# Mutating a minibinder against ScpB

The target was ScpB, a subunit of the SMC-Scp complex from an unclassified Mycobacterium.

Target sequence: MTEDLPEELPEIDLGIEIAEAAPMDADELGSVLEALLLVVDTPVTVEALGAATGQPVYRIAAKLQQMAEELAERDSGIDLRQNSEGWRMYTRARYAPYVEKLLLDGARSKLTRAALET

Starting binder sequence: SPEEYRELVRAGRKVLSELFDIARRLAARGEEEAIGLISVLEAYREAIEEALRNKDIEELKQVLAVLKENAPRIKRTARRILSR

A model of the two together, with the target as the first chain:
């Protein structure tokens, strides 16, 4: 096997010249996805995001993965992740103590209110 | 042109093989960190296969162009995960 080393991955080289046809601007797509991810409270599928943006699934998936990697590289408080149900923004685990303190105070109040209302 | 289409089909089939190999190697590592990249590779493969199946030359050109633009980041991320 000549593929034991990382540098020997396939090149993903097309071997031909392809005119660059530009779909929706990549920066605009990123901004749109960021806005959509902000308003969802459960994971969202690339299919749903594709429908919302008019963009094909492969573009959505690639852009989300890029955004997730860039957020991780700068140690953002936002951790963009995919699970079996789709994509969602989470808080980065390193900052959990701060988030838990804020949410615990608010969640206790909401949980107490909900329990009284049932 | 017919010649352009034939070259695009060959490029598309070669790329499918390359994407499959990368995804297979990432999946063999069993790393949770690889899940997102694997699904990106699968989405590209599905789009290329659909374009080939439908003989949709414009879609094939578009998918391959977007992949070419993103290939350096894909390869960098794959190398990082596989080197652990």
């Amino acid at each position: 096997m000549t593929e034991d080393l990382p540098e020997e991955l396939p090149e993903i080289d097309l071997g031909i010249e392809i005119a660059e046809a530009a779909p929706m601007d990549a920066d605009e797509l990123g901004s749109v996805l960021e806005a959509l991810l902000l308003v969802v409270d459960t994971p969202v599928t690339v299919e749903a995001l594709g429908a919302a943006t008019g963009q094909p699934v492969y573009r959505i998936a690639a852009k989300l993965q890029q955004m997730a990697e860039e957020l991780a590289e700068r140690d953002s408080g936002i951790d963009l992740r995919q699970n079996s149900e789709g994509w969602r923004m989470y808080t980065r685990a390193r900052y959990a103590p701060y988030v838990e303190k804020l949410l615990l105070d608010g969640a206790r109040s909401k949980l107490t209110r909900a329990a009284l209302e049932t | 042109s017919p010649e352009e289409y034939r070259e695009l089909v060959r490029a598309g089939r070669k790329v499918l093989s390359e994407l499959f190999d990368i995804a297979r190697r990432l999946a063999a590592r069993g790393e949770e960190e690889a899940i997102g990249l694997i699904s990106v590779l699968e989405a590209y493969r599905e789009a290329i296969e659909e374009a080939l199946r439908n003989k949709d030359i414009e879609e094939l050109k578009q998918v391959l162009a977007v992949l070419k633009e993103n290939a350096p980041r894909i390869k960098r991320t794959a190398r990082r995960i596989l080197s652990r």

The structures and outcomes described here are all computed predictions, and none was tested by experiment.

## Along the target's Tyr58 helix

The first round put Glu18Asp and Val40Phe into the starting design, which served as the template until a better one replaced it. Owing to the pair, the predicted complex weakened greatly. Asp18 lay against target Pro10 just as the glutamate had. Val40, on binder helix 2, had nestled among target Ala61, Ala62 and Gln65, whereas Phe40 kept only the alanines, and hydrogen bonds to target Gln82 and Glu69 disappeared elsewhere. The ring was probably too bulky for such close packing, though neither mutation was tried alone.

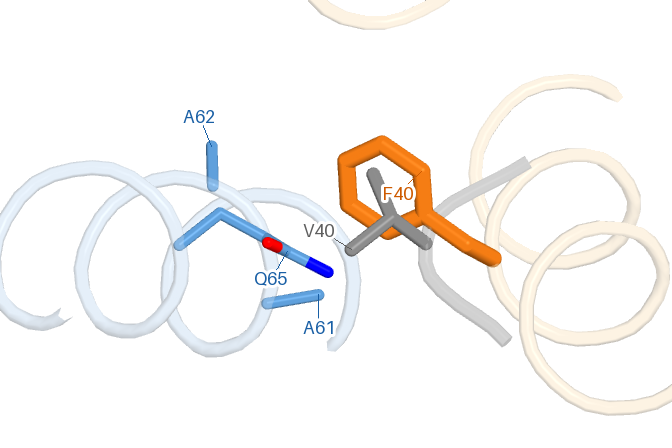
Val40Phe beside target Ala61, Ala62 and Gln65, with the old side chain gray, the new one orange and target residues blue. Here and below, any dashes link polar atoms that lie close in one sampled model; a bond that most other predictions lack is treated as absent in the text.

Round two tried Gln62Glu on helix 3, and the modelled affinity seemed lower than the template's. The glutamine had only grazed target Tyr58, while the glutamate formed a salt bridge with target Arg59. However, binder Tyr44 lost target Ala62, and binder Thr77 let go of target Glu69, which paired with binder Arg76. The new charge pairs apparently did not repay those losses.

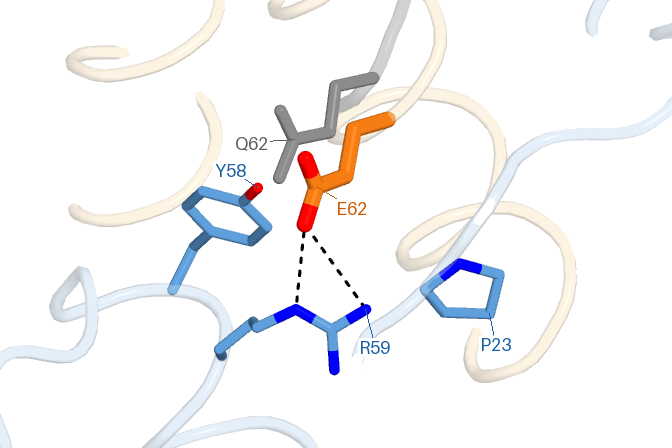
Gln62Glu with target Pro23, Tyr58 and Arg59.

## The target's N-terminal stretch and nearby positions

Round three combined Lys14Arg on helix 1 with Ile74Gln on helix 3, and the predicted effect was reduced engagement. Lys14 had hydrogen-bonded to the backbone of target Asp13, but the arginine merely brushed target Leu5. Position 74 exchanged a glancing contact with target Ile12 for packing and a hydrogen bond at target Gln65. The binder shifted and lost some helix 2 packing, which may have outweighed the new bond.

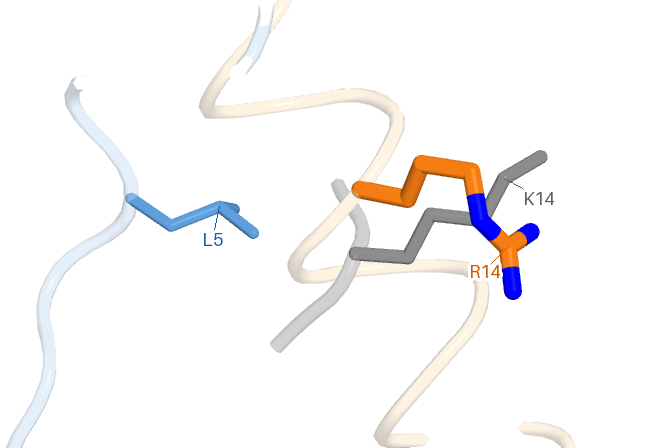
Lys14Arg near target Leu5, with the old binder overlaid on the new pose.

Once Glu7Trp and Lys68Glu were introduced in round four, the binder was predicted to hold more loosely. On helix 1, Glu7 had scarcely reached target Ile16, and the tryptophan settled against target Leu14. Position 68, on helix 3, moved from that leucine to target Ile12 and brought a negative charge close to target Asp13. Repulsion between the acids was a plausible contributor.

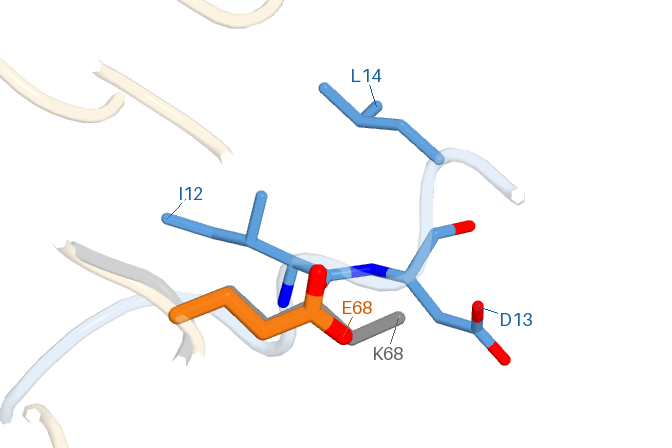
Lys68Glu with target Ile12, Asp13 and Leu14, the old binder overlaid on the new pose.

When round five applied Leu19Gln and Lys68Leu, binding was expected to weaken sharply. Position 19, on helix 1, lost its faint touch on target Ile12, and Leu68 did not keep the lysine's contact with target Leu14. The binder adopted a different pose, so making position 68 hydrophobic did not secure the neighboring leucine, at least in this combination.

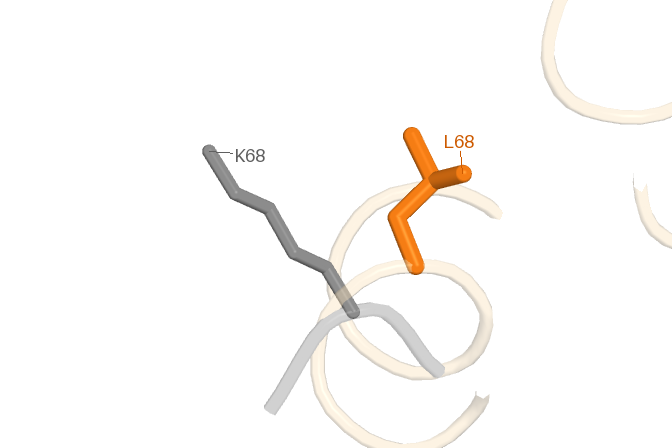
Lys68Leu with the old binder overlaid on the new pose and no target residue near enough to draw.

Round six paired Gln62Ile with Lys68Leu, and owing to these mutations the computed complex was far weaker. The original residues had skimmed target Tyr58 and leaned on target Leu14, respectively, but the variant could not be placed reliably, leaving no contacts to interpret. Every replacement of Lys68 had now fared worse, though always alongside another mutation.

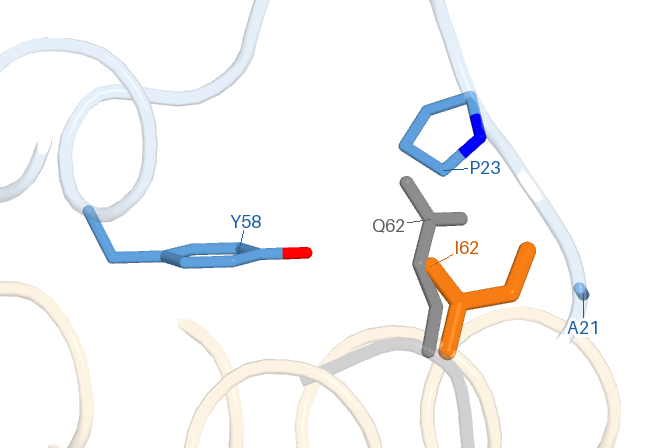
Gln62Ile near target Ala21, Pro23 and Tyr58, with the variant overlaid on the earlier design's pose.

## Helices 2 and 3, from target Tyr58 to Glu73

In round seven, the variant carrying Tyr44Phe and Arg80Lys had a higher predicted affinity than the template. Phe44, on helix 2, kept the tyrosine's contacts with target Tyr58 and Ala62, suggesting that the hydroxyl was dispensable. Near the end of helix 3, Arg80 had lacked a stable partner, whereas Lys80 formed a salt bridge with target Glu73. Binder Glu69 also paired with target Arg59, although binder Ser39 lost its hydrogen bond to target Gln82. Either mutation could have supplied the gain, and both went into the new template.

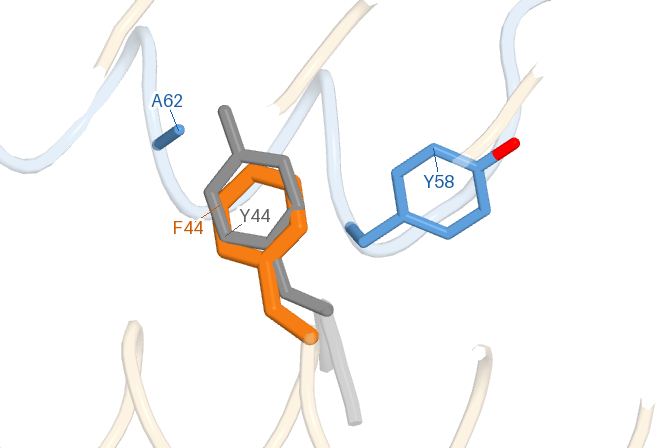
Tyr44Phe against target Tyr58 and Ala62.

Round eight made Glu69Ile and Arg73Ser on helix 3, with the computed effect of reducing engagement. Ile69 gave up the salt bridge to target Arg59. Arg73 had hydrogen-bonded to the backbone of target Ala62, lain along target Gln66 and paired with target Glu69; serine offered only a hydrogen bond to that glutamate. Binder Arg76 picked up a salt bridge there, but apparently could not make up for the two long, charged side chains.

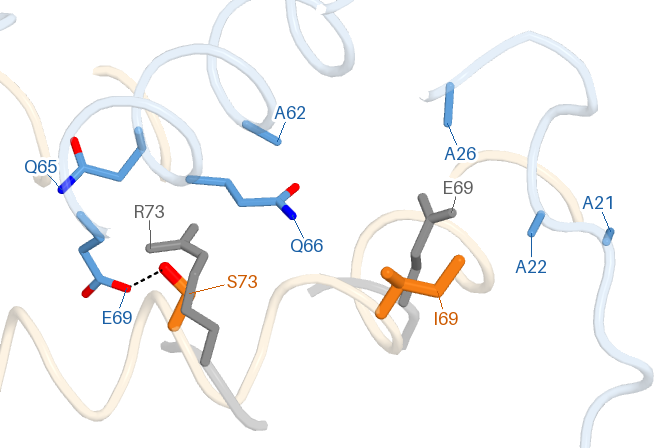
Arg73Ser and Glu69Ile with target residues including Ala62, Gln65, Gln66 and Glu69.

With Val63Ile in place in round nine, the binder was predicted to bind about as before. Both side chains rested against target Tyr58 from helix 3, so the extra carbon seemed to fit without adding anything useful. The template kept valine.

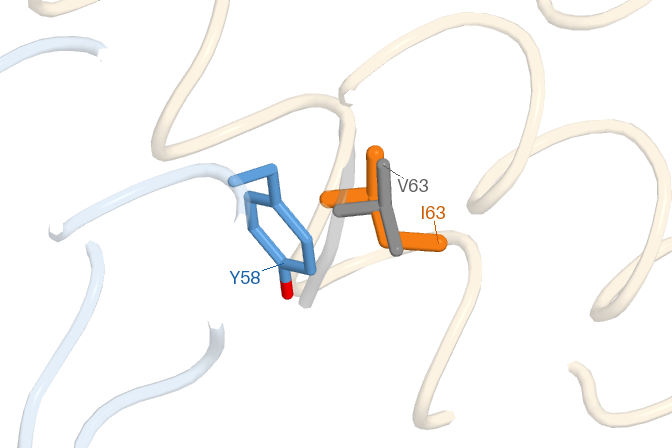
Val63Ile beside target Tyr58.

When Val66Glu was applied to helix 3 in round ten, the modelled interaction strengthened. Valine had simply packed against target Tyr58 and Arg59. Glutamate still lay against the tyrosine, but also hydrogen-bonded to it and formed a salt bridge with the arginine, taking over from binder Glu69. It probably suited the site because its methylenes could touch the ring while its carboxylate served both polar partners. The bond from binder Ser39 to target Gln82 returned, while contacts with target Ile12 and Leu14 were lost. This variant became the template.

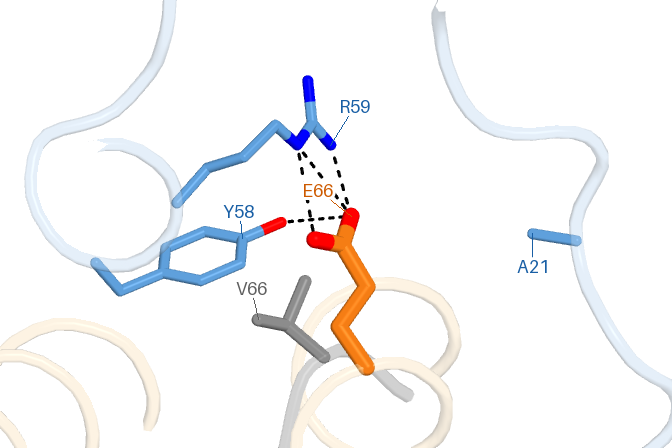
Val66Glu with target Ala21, Tyr58 and Arg59.

Owing to Asn70Leu, one turn along helix 3, the predicted complex weakened in round eleven. Asparagine had only just reached target Ala62, and leucine found no lasting partner. The binder shifted, gaining helix 1 contacts with target Pro10 and Ile12 while binder Arg73 lost its packing and salt bridge with target Glu69. That exchange appeared to be a poor one.

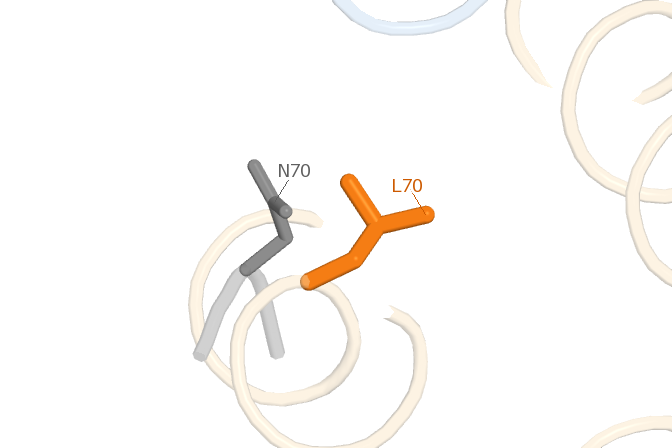
Asn70Leu with the old binder overlaid on the new pose and no target residue within drawing range.

## Around target Gln82 and the acidic patch

Round twelve brought Ser39His on helix 2 and Lys61Tyr on helix 3, and computed affinity appeared lower than the template's. Histidine kept serine's hydrogen bond to target Gln82 and added packing there. Where Lys61 had made no consistent contact, tyrosine met target Ile18 and hydrogen-bonded to the backbone of target Ala19. Binder Glu66, though, lost its hydrogen bond to target Tyr58. That may have mattered, but the contacts did not clearly explain the decline.

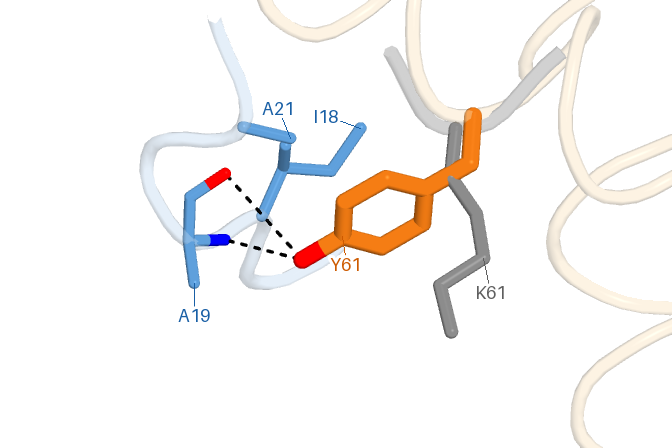
Lys61Tyr with target Ile18, Ala19 and Ala21.

Round thirteen's Leu64Ile and Thr77Arg, both on helix 3, left predicted engagement comparable to the template's. Neither residue at position 64 held the target steadily. Arg77 stayed against target Glu69 but swapped threonine's hydrogen bond for a salt bridge with target Glu73, in a different overall pose. It looked like an even trade, and neither mutation was kept.

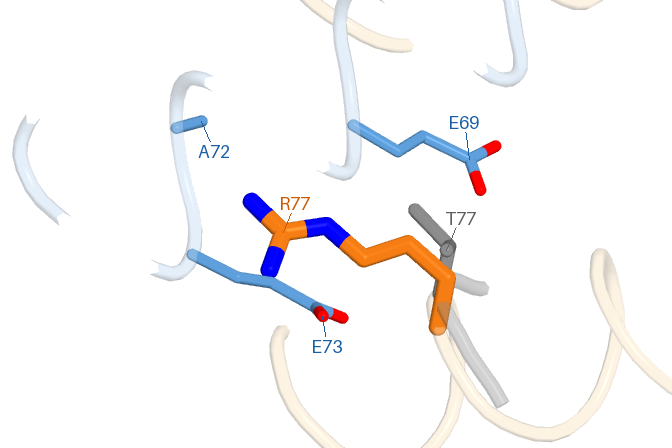
Thr77Arg with target Glu69, Ala72 and Glu73, the old binder overlaid on the new pose.

Once round fourteen installed Arg73Val and Leu82Gln, the modelled binder held far more loosely. Arg73 had stretched along target Gln66 to form salt bridges with target Glu69 and Glu70. Valine retained only the glutamine contact, and the pose shifted. Position 82, at the end of helix 3, had no regular partner before or after. As in round eight, losing the arginine's charge and reach was the likelier cause, though it was never isolated.

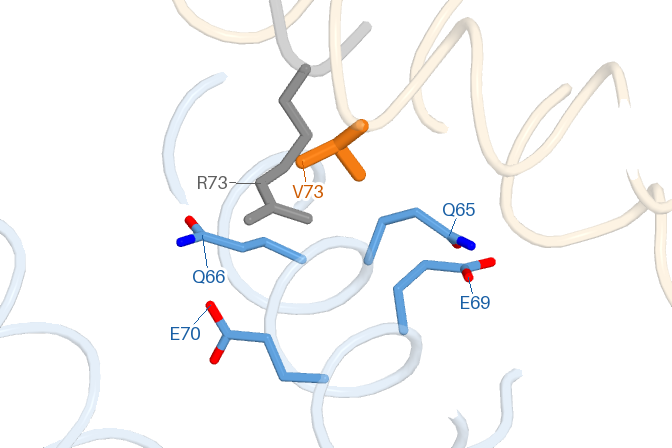
Arg73Val with target Gln65, Gln66, Glu69 and Glu70.

## Helix 1, helix 2 and the interface margins

When Leu8Val on helix 1 and Ile74Lys on helix 3 were applied in round fifteen, binding was expected to weaken markedly. Neither original residue steadily touched the target in this template; Val8 did not either, and Lys74 only grazed target Ala62. The pose shifted, and binder Thr77 lost its packing against target Glu69. These contacts hardly explained so large a drop, and the mutations may instead have disturbed the binder's own hydrophobic packing.

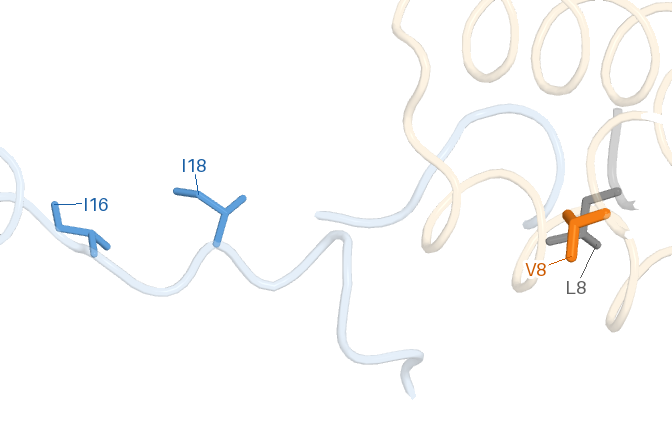
Leu8Val near target Ile16 and Ile18.

With Gly36Pro on helix 2 in round sixteen, the predicted complex stayed about as strong as before. Glycine had lightly touched target Gln65, Gln82 and Trp87, and proline sat more fully against Gln65 and Trp87. Meanwhile, binder Arg73 gained a hydrogen bond to target Gln65 but lost its salt bridge with target Glu69. The changes may have cancelled, and the template kept glycine.

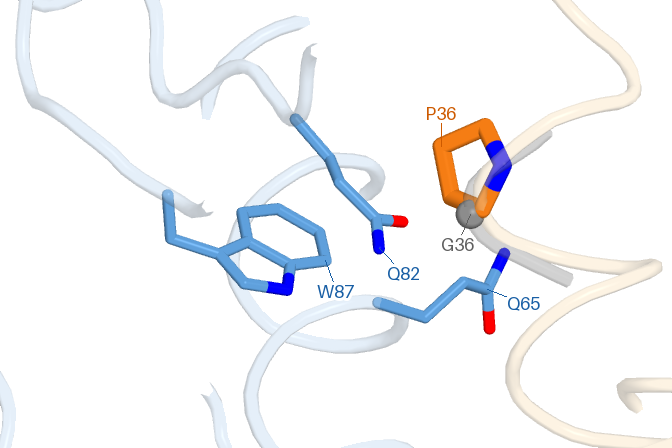
Gly36Pro with target Gln65, Gln82 and Trp87.

In round seventeen, the Ala11Val and Phe44Ala variant seemed to have a far lower computed affinity than the template. On helix 1, Val11 reached target Leu14 and Ile16, where alanine had had no firm contact. Ala44 still touched target Tyr58 but no longer spanned to target Ala62, and binder Glu66 lost its hydrogen bond to the tyrosine. Removing the ring probably left a gap that added helix 1 packing could not offset.

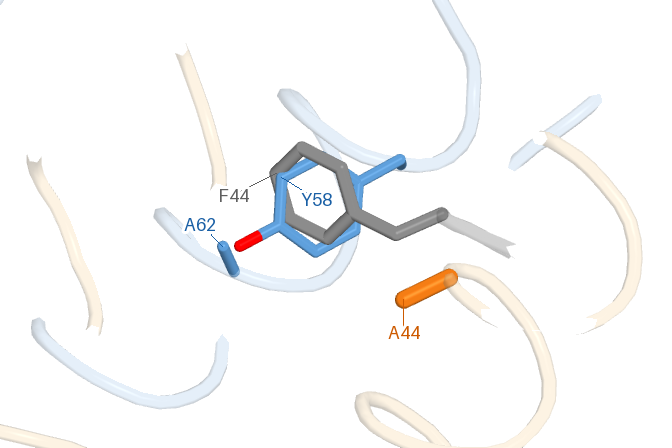
Phe44Ala with target Tyr58 and Ala62.

Round eighteen tried Glu7Arg on helix 1, with little effect on predicted engagement. Arginine reached target Ile16, where glutamate had made no persistent contact. Binder Gln62 gained packing and a backbone hydrogen bond at target Ala21, but binder Glu69 came near the like-charged target Glu20, perhaps cancelling the benefit. The template was unchanged.

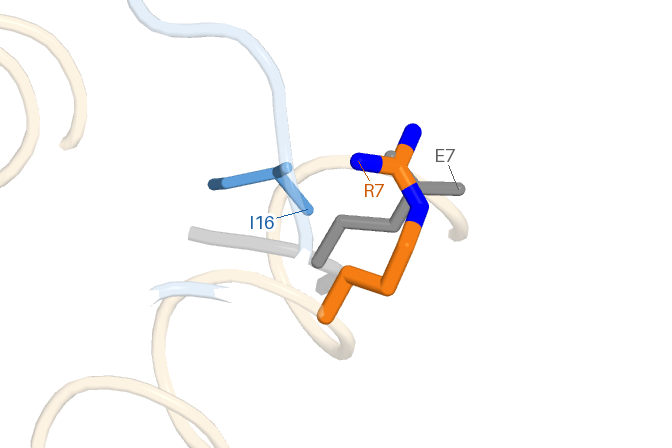
Glu7Arg beside target Ile16.

## The whole interface

The best design was the template from round ten, carrying Tyr44Phe, Val66Glu and Arg80Lys. It was predicted to bind far better than the starting design, through a confidently modelled interface.

Final binder sequence: SPEEYRELVRAGRKVLSELFDIARRLAARGEEEAIGLISVLEAFREAIEEALRNKDIEELKQVLAELKENAPRIKRTARKILSR

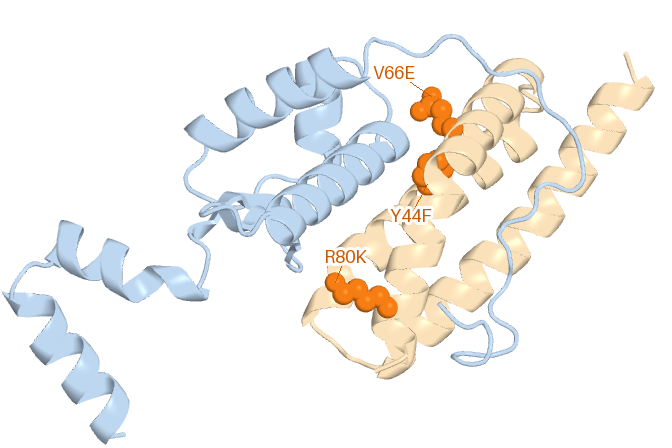
The final complex, with the target pale blue, the binder pale orange and side chains that differ from the start as orange spheres.

The predictions favored a binder built around target Tyr58, surrounded by hydrophobic side chains from binder Ala43, Phe44, Ala47 and Val63. Position 44 appeared to need a ring that also reached target Ala62, while position 63 accepted valine or isoleucine. A compact valine at position 40 suited target Ala61, Ala62 and Gln65. The clearest single gain came from glutamate at binder position 66, which engaged both target Tyr58 and Arg59.

Farther along, the models favored a long, positive side chain at binder position 73 against target Glu69 and Glu70, supported by Thr77. Binder Ile35 and Ser39 met target Gln82, and binder Glu18 and Ile22 met the target's loop at Pro10 and Leu9. The salt bridge from binder Lys80 was absent from the final interface, so its contribution remained uncertain.

The predictions argued against a bulky residue at binder position 40, a small one at 44, a short neutral one at 73, leucine at 70, glutamate at 62, and replacing Lys68 or making Ile74 polar, although most of that evidence came from paired mutations. Extra contacts with the target's N-terminal stretch were not enough to improve predicted binding when the hold on target Tyr58 or Glu69 suffered.